Q: What is the starting design, and how does it sit on its target, a DUF1016 family protein from Chloroflexota?

The target is: MVPQIKKRSVGIRYRTEAGEIDILCLDSDNNFVVIELKRNKAPDKVVAQTDRYIAWVKENLAQPNQQVRGLIIAKSLDNHLAYTLSQRQNIAFWAYSWHLRFDKNIVQSELVKSTAADVNSEDTTNTK

The starting binder is: MEAEIVIEVRKPKDDDFKLIFQALAEELASMLAEEFKGFGEIEVRVVDEPPNEYLVFRVPRIKE

In silico complex, binder last:
């Protein structure tokens, strides 16, 4: 039952009667971490959602010597939610962002054009 | 493909368990898959607050 989570350390989209936990895992100290991933700004109800999952894991999976904490990962956290989280020492927030990285300028270019001689042209016009 | 999406996750100084970062990278990439159609490999970095140390994971391109 619980051993499979310990052995793998991760449960993805872990279903409970309190809802579906995006990622449920064990940290290196063998404590539970409930992780909620949000595509954009953290929604107003994410803290309550996370708190319900923490409670469920405490009641149903955690042993007496295991702590359960929450982690919300989203693009941003508005000031009201930040204030709410400051009162919940067992829930952390990590921000994420993304950007493009180009190693070379071959994304669509030479392969699509089959390289100038064969086909192309200006398709990779933006090579420069 | 050489163009990559780099997703950077900034974590506070709390300890992270390296065993879960691959799953985290995969779920983040999957969650954002529609926005990243047409790009190659997705790199997910988890970086500490300064001074930073980060973990880097690479996730195969999502074609659909």
């Amino acid at each position: 039952m619980v051993p499979q989570i310990k052995k793998r350390s991760v449960g993805i989209r872990y279903r409970t009667e309190a809802g579906e936990i995006d990622i449920l895992c064990l940290d290196s100290d063998n404590n539970f971490v409930v992780i909620e991933l949000k595509r954009n700004k953290a929604p107003d109800k994410v803290v309550a959602q996370t708190d319900r999952y923490i409670a469920w894991v405490k009641e149903n999976l955690a042993q007496p010597n295991q702590q359960v904490r929450g982690l919300i990962i989203a693009k941003s956290l508005d000031n009201h939610l930040a204030y709410t989280l400051s009162q919940r020492q067992n829930i952390a927030f990590w921000a994420y962002s993304w950007h493009l990285r180009f190693d070379k300028n071959i994304v669509q270019s030479e392969l699509v054009k089959s390289t100038a001689a064969d086909v192309n042209s200006e398709d990779t016009t933006n090579t420069k | 493909m050489e163009a990559e999406i780099v997703i950077e996750v900034r974590k506070p100084k709390d300890d992270d368990f390296k065993l879960i970062f691959q799953a985290l990278a995969e779920e983040l990439a999957s969650m954002l898959a529609e926005e990243f159609k047409g790009f190659g490999e997705i790199e997910v970095r988890v970086v500490d607050e300064p001074p930073n140390e980060y973990l880097v994971f690479r996730v195969p391109r999502i074609k659909e």

A: It is a 64-residue minibinder with a helix and two strands, and it has no reliable placement on the target. All structures and binding outcomes here are computed estimates, not measurements.

Q: Is E2K/E8V bad news for the binder?

A: Yes, predicted binding falls. The binder loses two negative charges, as Glu2 in a loop becomes lysine and Glu8 in the first strand becomes valine. Neither design docks convincingly, so contacts cannot explain the loss. The start remains the running best, on which each mutant is built until one improves on it.

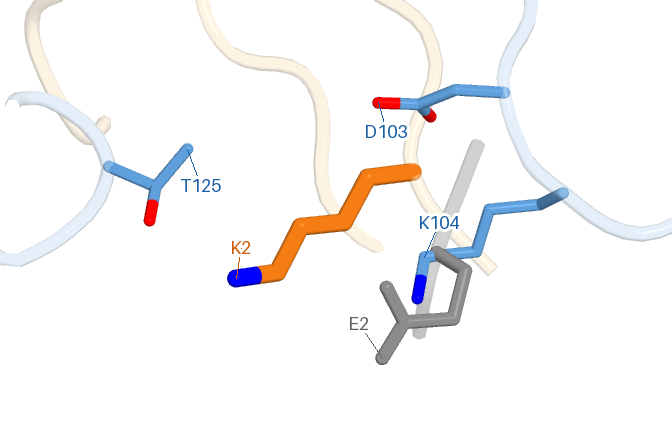
E2K near target Asp103 and Lys104, with the old binder overlaid on the new pose, the old side chain gray, the new one orange and target residues blue. Only one of the repeated predictions is pictured each time, with dashes for its possible hydrogen bonds; the discussion ignores those that don't recur across predictions.

Q: Plainly put, is E2L/F36L/E43Q bad for binding?

A: Yes, binding is predicted to suffer. The binder gives up charges at loop residue Glu2 and second-strand Glu43, along with the aromatic ring of helix residue Phe36. No dependable pose emerges to show which matters.

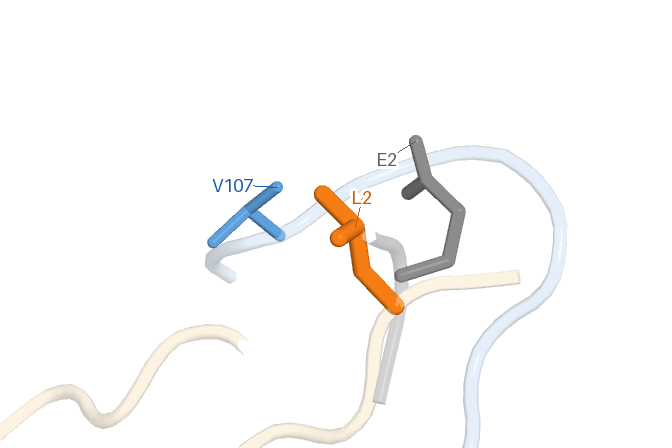
E2L near target Val107, with the old binder overlaid on the new pose.

Q: Is A3S/L28A expected to enhance or reduce affinity?

A: It is expected to reduce it. The binder's loop gains a hydroxyl at position 3, and helix residue Leu28 shrinks to alanine. Losing hydrophobic bulk could hurt folding or binding, but the placement is too uncertain to tell.

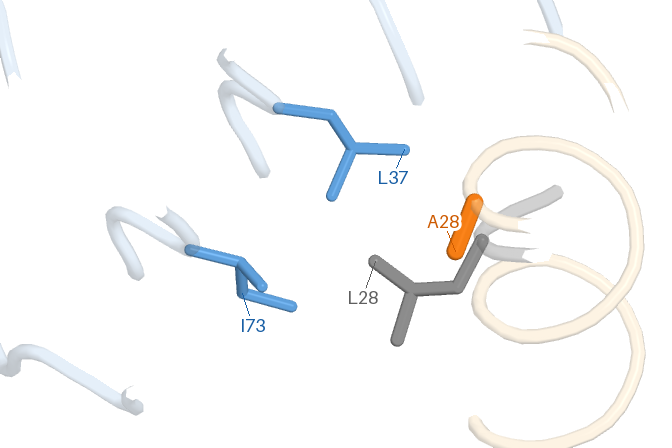
L28A with target Leu37 and Ile73.

Q: Will A3V/V6W/K11Y let the binder engage the target more strongly?

A: No, less strongly in the prediction. Binder loop residue Ala3 grows to valine, while Val6 and Lys11 in the first strand turn aromatic. The added hydrophobic surface brings no defined interface.

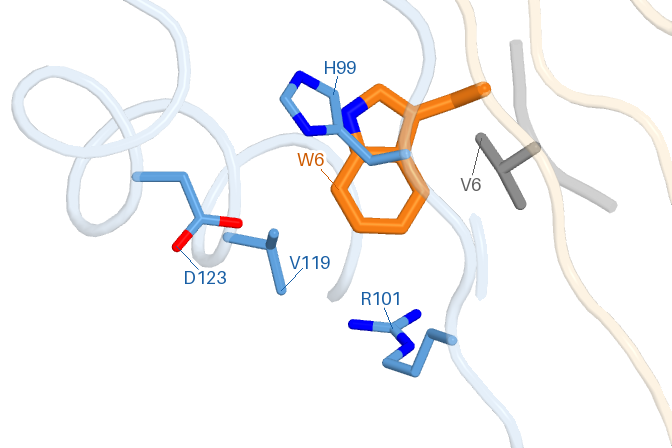
V6W near target His99 and Arg101, with the old binder overlaid on the new pose.

Q: Could V6L/K11I/F17Y cost the binder some of its grip?

A: Yes, the modelled grip loosens. The binder's first strand gains a longer side chain and loses a charge, and loop residue Phe17 acquires a hydroxyl. With docking still unresolved, the cause is unclear.

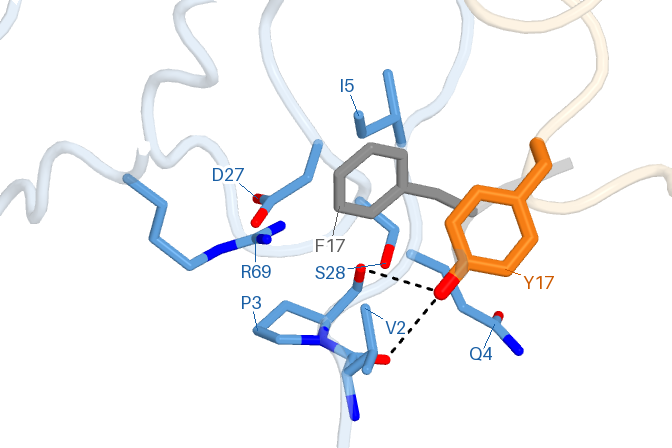
F17Y with target residues including Asp27, Ser28 and Arg69.

Q: What is the net effect of F21W/E27D/R58V on the running best?

A: A net loss in predicted binding. The binder's helix gets a larger ring at position 21 and a shorter acid at 27, while loop residue Arg58 becomes small and nonpolar. There are no trustworthy contacts to compare.

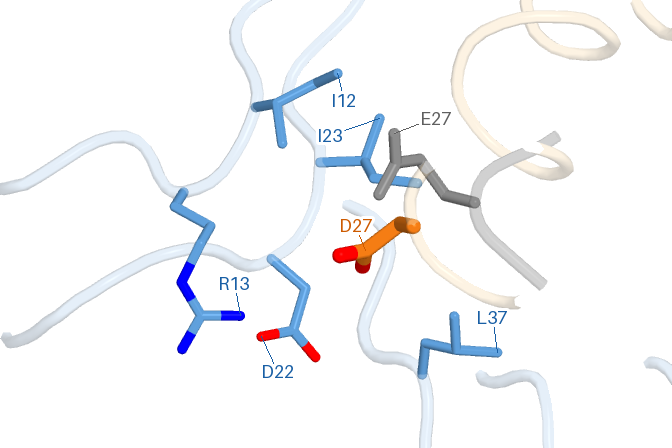
E27D with target residues including Ile12, Arg13 and Leu37.

Q: Would E8N/K11W/R45K be bad news for binding?

A: Yes, the prediction is worse. Two charged residues in the binder's first strand give way to an amide and an indole, while position 45 in the second stays positive. The binder again has no settled position that could explain the result.

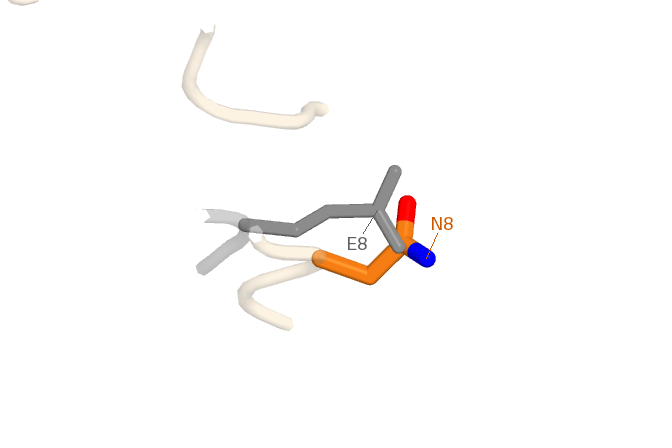
E8N, with the old binder overlaid on the new pose and no target residue close enough to draw.

Q: Does binding suffer with E2K/F21Y?

A: No, predicted binding rises greatly, and this mutant becomes the running best. A defined pose now appears. Tyr21 on the binder's helix rests against target Trp94, while binder Lys2 only grazes target Arg101, Phe102 and Asp103. Tyrosine keeps a ring for packing and adds a polar tip, which may suit a partly exposed site. Neither replacement appears alone, so the credit stays with the pair.

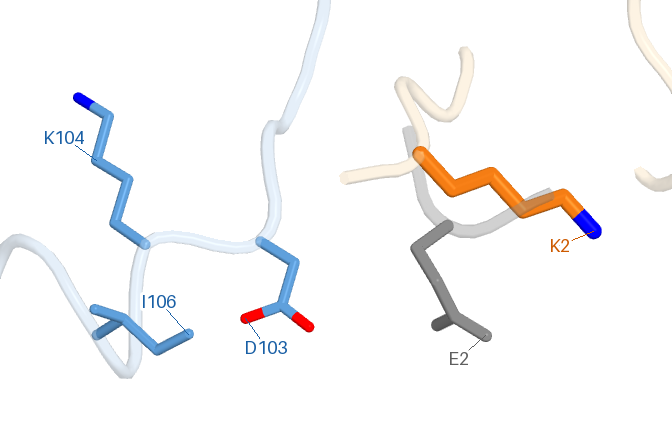
E2K with target Asp103, Lys104 and Ile106.

Q: Should E4M/E8L raise or lower affinity?

A: It is expected to lower it sharply. In the running best, binder Glu4 and Glu8 form backbone hydrogen bonds with target Arg101 and Ser97, pairing strand with strand. Glu4 also makes a salt bridge to that arginine, and Glu8 lies against target His99. Methionine cannot keep the bridge, which may be partly why the mutant has no reliable pose.

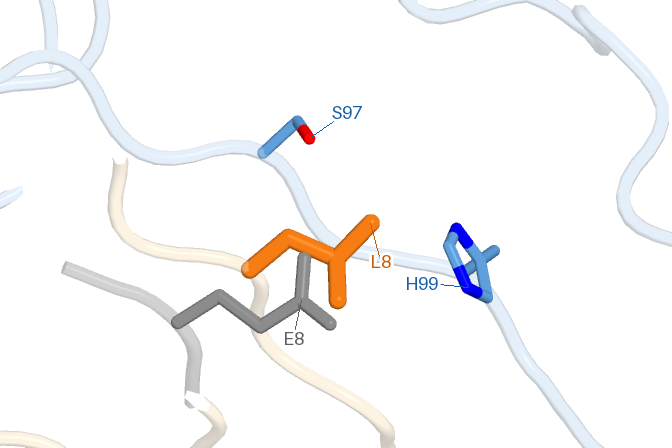
E8L with target Ser97 and His99.

Q: Will E35Y/D48L make the binder hold on more strongly?

A: No, far less strongly, by prediction. Binder helix residue Glu35 gives up the charge that pairs with target Arg39, and the docking becomes uncertain. Asp48, in the binder's second strand, has no lasting target contact, so any harm from leucine there is probably indirect.

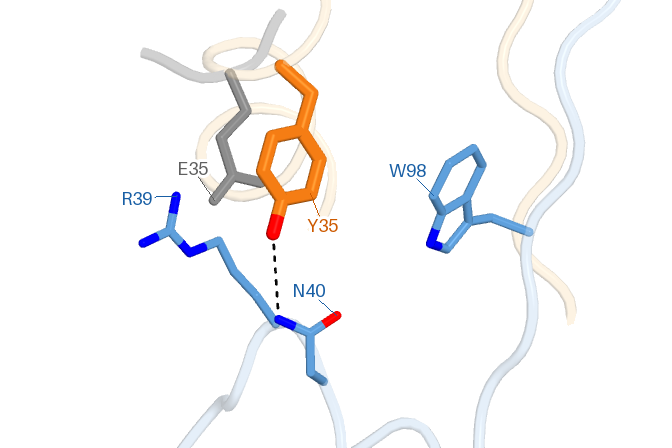
E35Y with target Arg39, Asn40 and Trp98.

Q: Could V9I/L32H loosen the grip?

A: No, the modelled grip stays about the same. Binder strand residue Val9 touches target Ile73 and Trp94, whereas isoleucine keeps only Trp94. On the binder's helix, Leu32 leans on target Tyr96; histidine hydrogen-bonds to it and also reaches target Arg39 and Trp98. The pose shifts, gaining helix contacts with target Cys25 and Leu37 but losing others, including binder Ile7 against target Trp98. These may cancel out, and neither replacement is carried forward from this mutant.

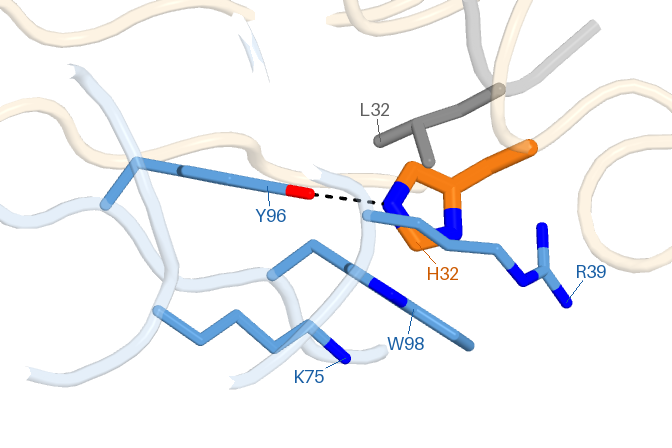
L32H with target Arg39, Lys75, Tyr96 and Trp98.

Q: What does Q22M/V44I do to binding overall?

A: It gives a large predicted loss. Neither Gln22 in the binder's helix nor Val44 in its second strand steadily touches the target, yet the mutant has no clear placement. The contacts do not explain this.

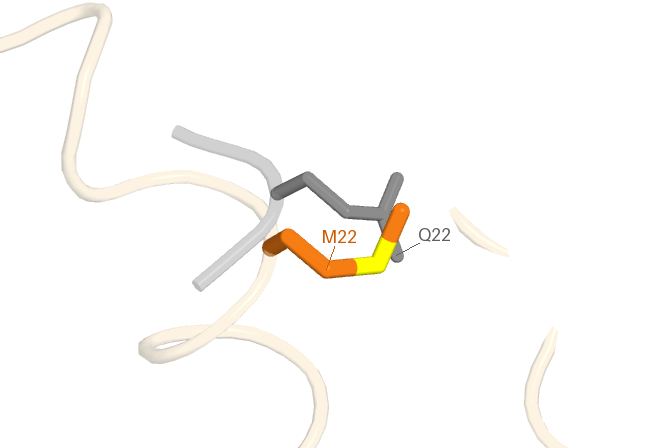
Q22M, with no target residue close enough to draw.

Q: Is E8V/E26R/V46E bad news for the binder?

A: Yes, predicted binding is far worse. Binder Glu8 lies along target Ser97 and His99, while helix residue Glu26 and second-strand Val46 make no persistent contact. The mutant loses its defined pose. Reversing one charge and introducing another might disturb the binder itself, but the three effects cannot be separated.

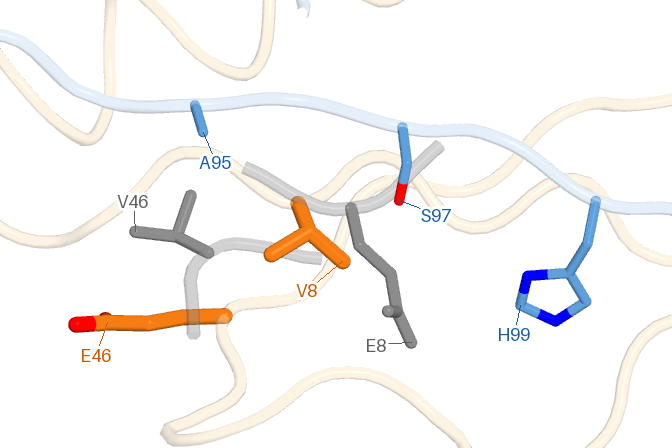
E8V and V46E with target Ala95, Ser97 and His99, the mutant overlaid on the earlier design's pose.

Q: Simply put, does V9I/D48L hurt binding?

A: Yes, computed binding suffers badly. The pose that sets binder Val9 against target Ile73 and Trp94 is no longer dependable. V9I is tolerated alongside L32H, whereas D48L now figures in two large losses. That casts suspicion on D48L, although binder Asp48 has no steady partner on the target.

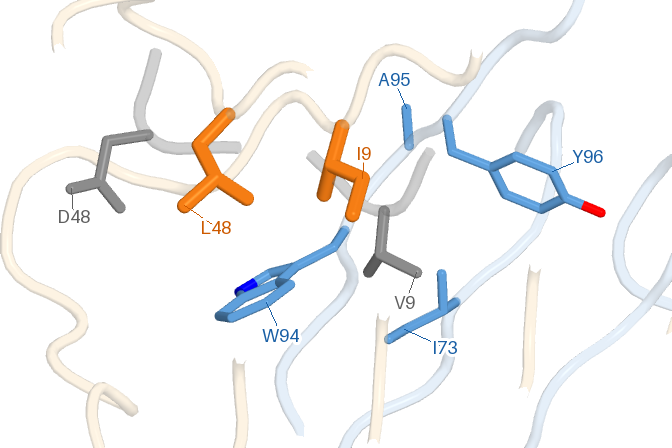
V9I and D48L with target Ile73, Trp94, Ala95 and Tyr96.

Q: Is V6L/K11W/K18N likely to enhance affinity or reduce it?

A: A steep reduction is expected. Binder Val6 pairs its backbone with target His99 and touches Arg101, and binder Lys11 lies against target Trp94. Lys18 on the binder's helix makes a backbone hydrogen bond to target Ser28 and a salt bridge to Asp29. The mutant docks unreliably, perhaps because the larger side chains crowd the strand or because asparagine lacks the charge.

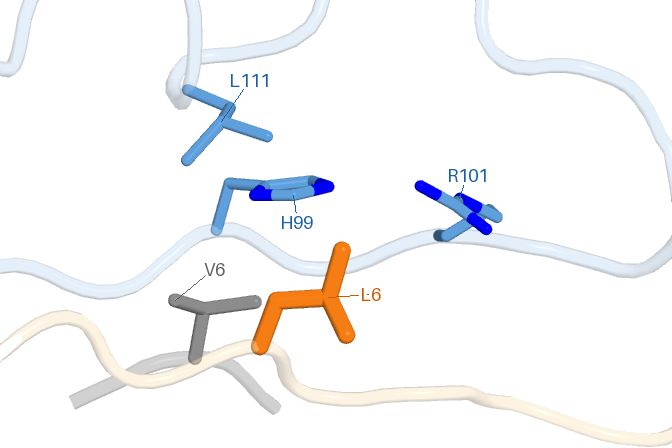
V6L with target His99, Arg101 and Leu111.

Q: Will R10N/F36L strengthen engagement with the target?

A: No, it is predicted to be much weaker. Binder Asn10 keeps the backbone bond to target Ala95 but lacks arginine's hydrogen bond to Ser97. Binder Phe36 sits against target Trp98, which leucine hardly reaches. The pose also moves, separating binder Ile5 from target Leu100 and binder Tyr21 from target Trp94, despite new packing elsewhere. Reach at 10, the ring at 36, or both may matter.

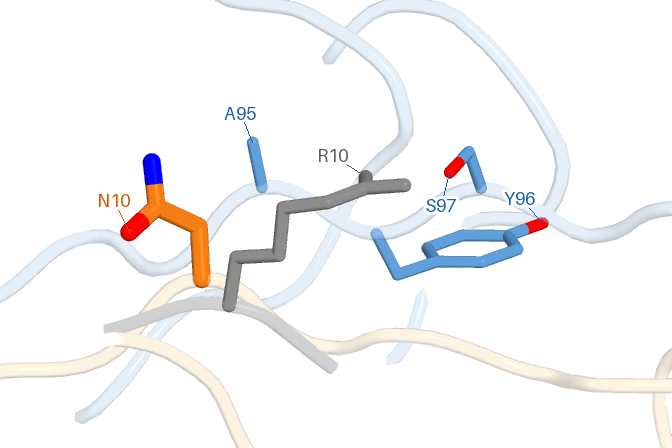
R10N with target Ala95, Tyr96 and Ser97.

Q: Could L24I/E35Y/D48L cost the binder some grip?

A: Yes, the modelled grip loosens greatly. Binder helix residue Leu24 touches target Ile73, and isoleucine adds Ile35 and Trp94. However, binder Tyr35 trades the salt bridge with target Arg39 for a glancing touch on Trp98, and position 48 still has no steady contact. The shifted pose also loses some first-strand packing. Both mutants containing E35Y/D48L fare badly, so L24I need not be at fault.

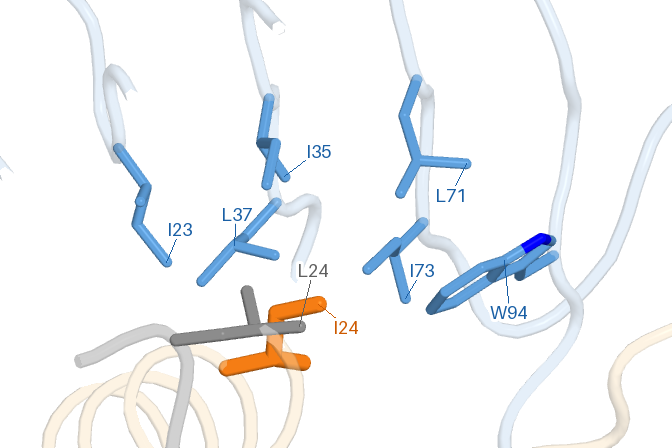
L24I with target residues including Ile35, Ile73 and Trp94.

Q: What is the net effect of E8V/F17I/L32H on the running best?

A: A net gain in predicted binding, and all three replacements are kept. Binder Val8 retains the backbone bond to target Ser97, though not the packing on His99. Binder Ile17 still meets target Val33 and Trp94 but gives up phenylalanine's contacts with Arg69 and Ala92. Binder His32 adds a hydrogen bond to target Tyr96 and contact with Arg39.

As the pose shifts, binder Asp15 forms a salt bridge with target Arg69, possibly using room left by the smaller residue 17. Binder Val9 and Ile20 gain packing on target Tyr96 and Cys25, while binder Leu19 leaves target Val33. E8V also occurs in losing mutants and L32H in a neutral one, so no single replacement can claim the gain.

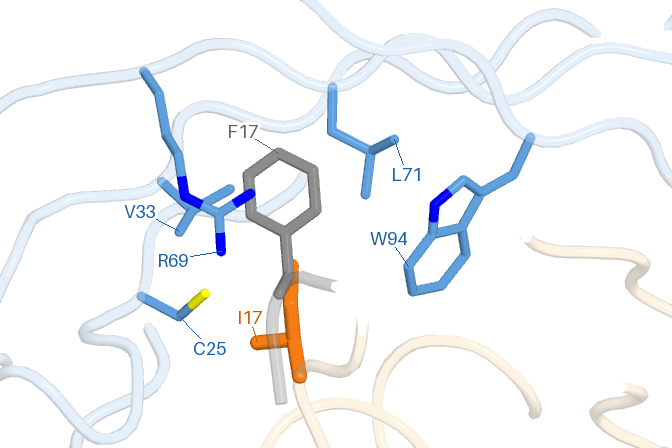
F17I near target Val33, Arg69 and Trp94, with the old binder overlaid on the new pose.

Q: Which design is best overall?

A: The one carrying E2K/E8V/F17I/F21Y/L32H, which has a confidently modelled interface and far better predicted binding than the start.

Its sequence is: MKAEIVIVVRKPKDDDIKLIYQALAEELASMHAEEFKGFGEIEVRVVDEPPNEYLVFRVPRIKE

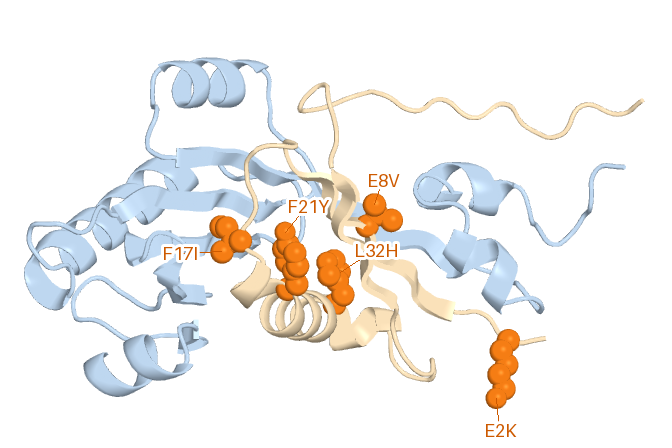
The whole final complex, with the target pale blue, the binder pale orange and side chains that differ from the start as orange spheres.

Q: What does this target want from a binder?

A: The predictions favor a strand whose backbone, at binder positions 4, 6, 8 and 10, pairs with target Arg101, His99, Ser97 and Ala95. Beside it, they favor hydrophobic cover for the target's sheet. Binder Val9, Ile17 and Tyr21 meet target Trp94, and binder Ile5, Ile7 and the aromatic Phe36 meet target Trp98. The binder's aliphatic Ile20, Leu24 and Met31 cover the patch around target Ile35 and Leu37, and its His32 offers both packing and a hydrogen bond to target Tyr96.

They also favor acids facing the target's arginines: binder Glu4 and Glu43 with Arg101, Asp15 with Arg69, Glu27 with Arg13, and Glu35 with Arg39.

The warnings all come from combined replacements, so each is tentative. In the binder, avoid removing the acids at 4, 35 or 48, shortening Arg10 or Phe36, and putting large hydrophobic side chains at 6 and 11.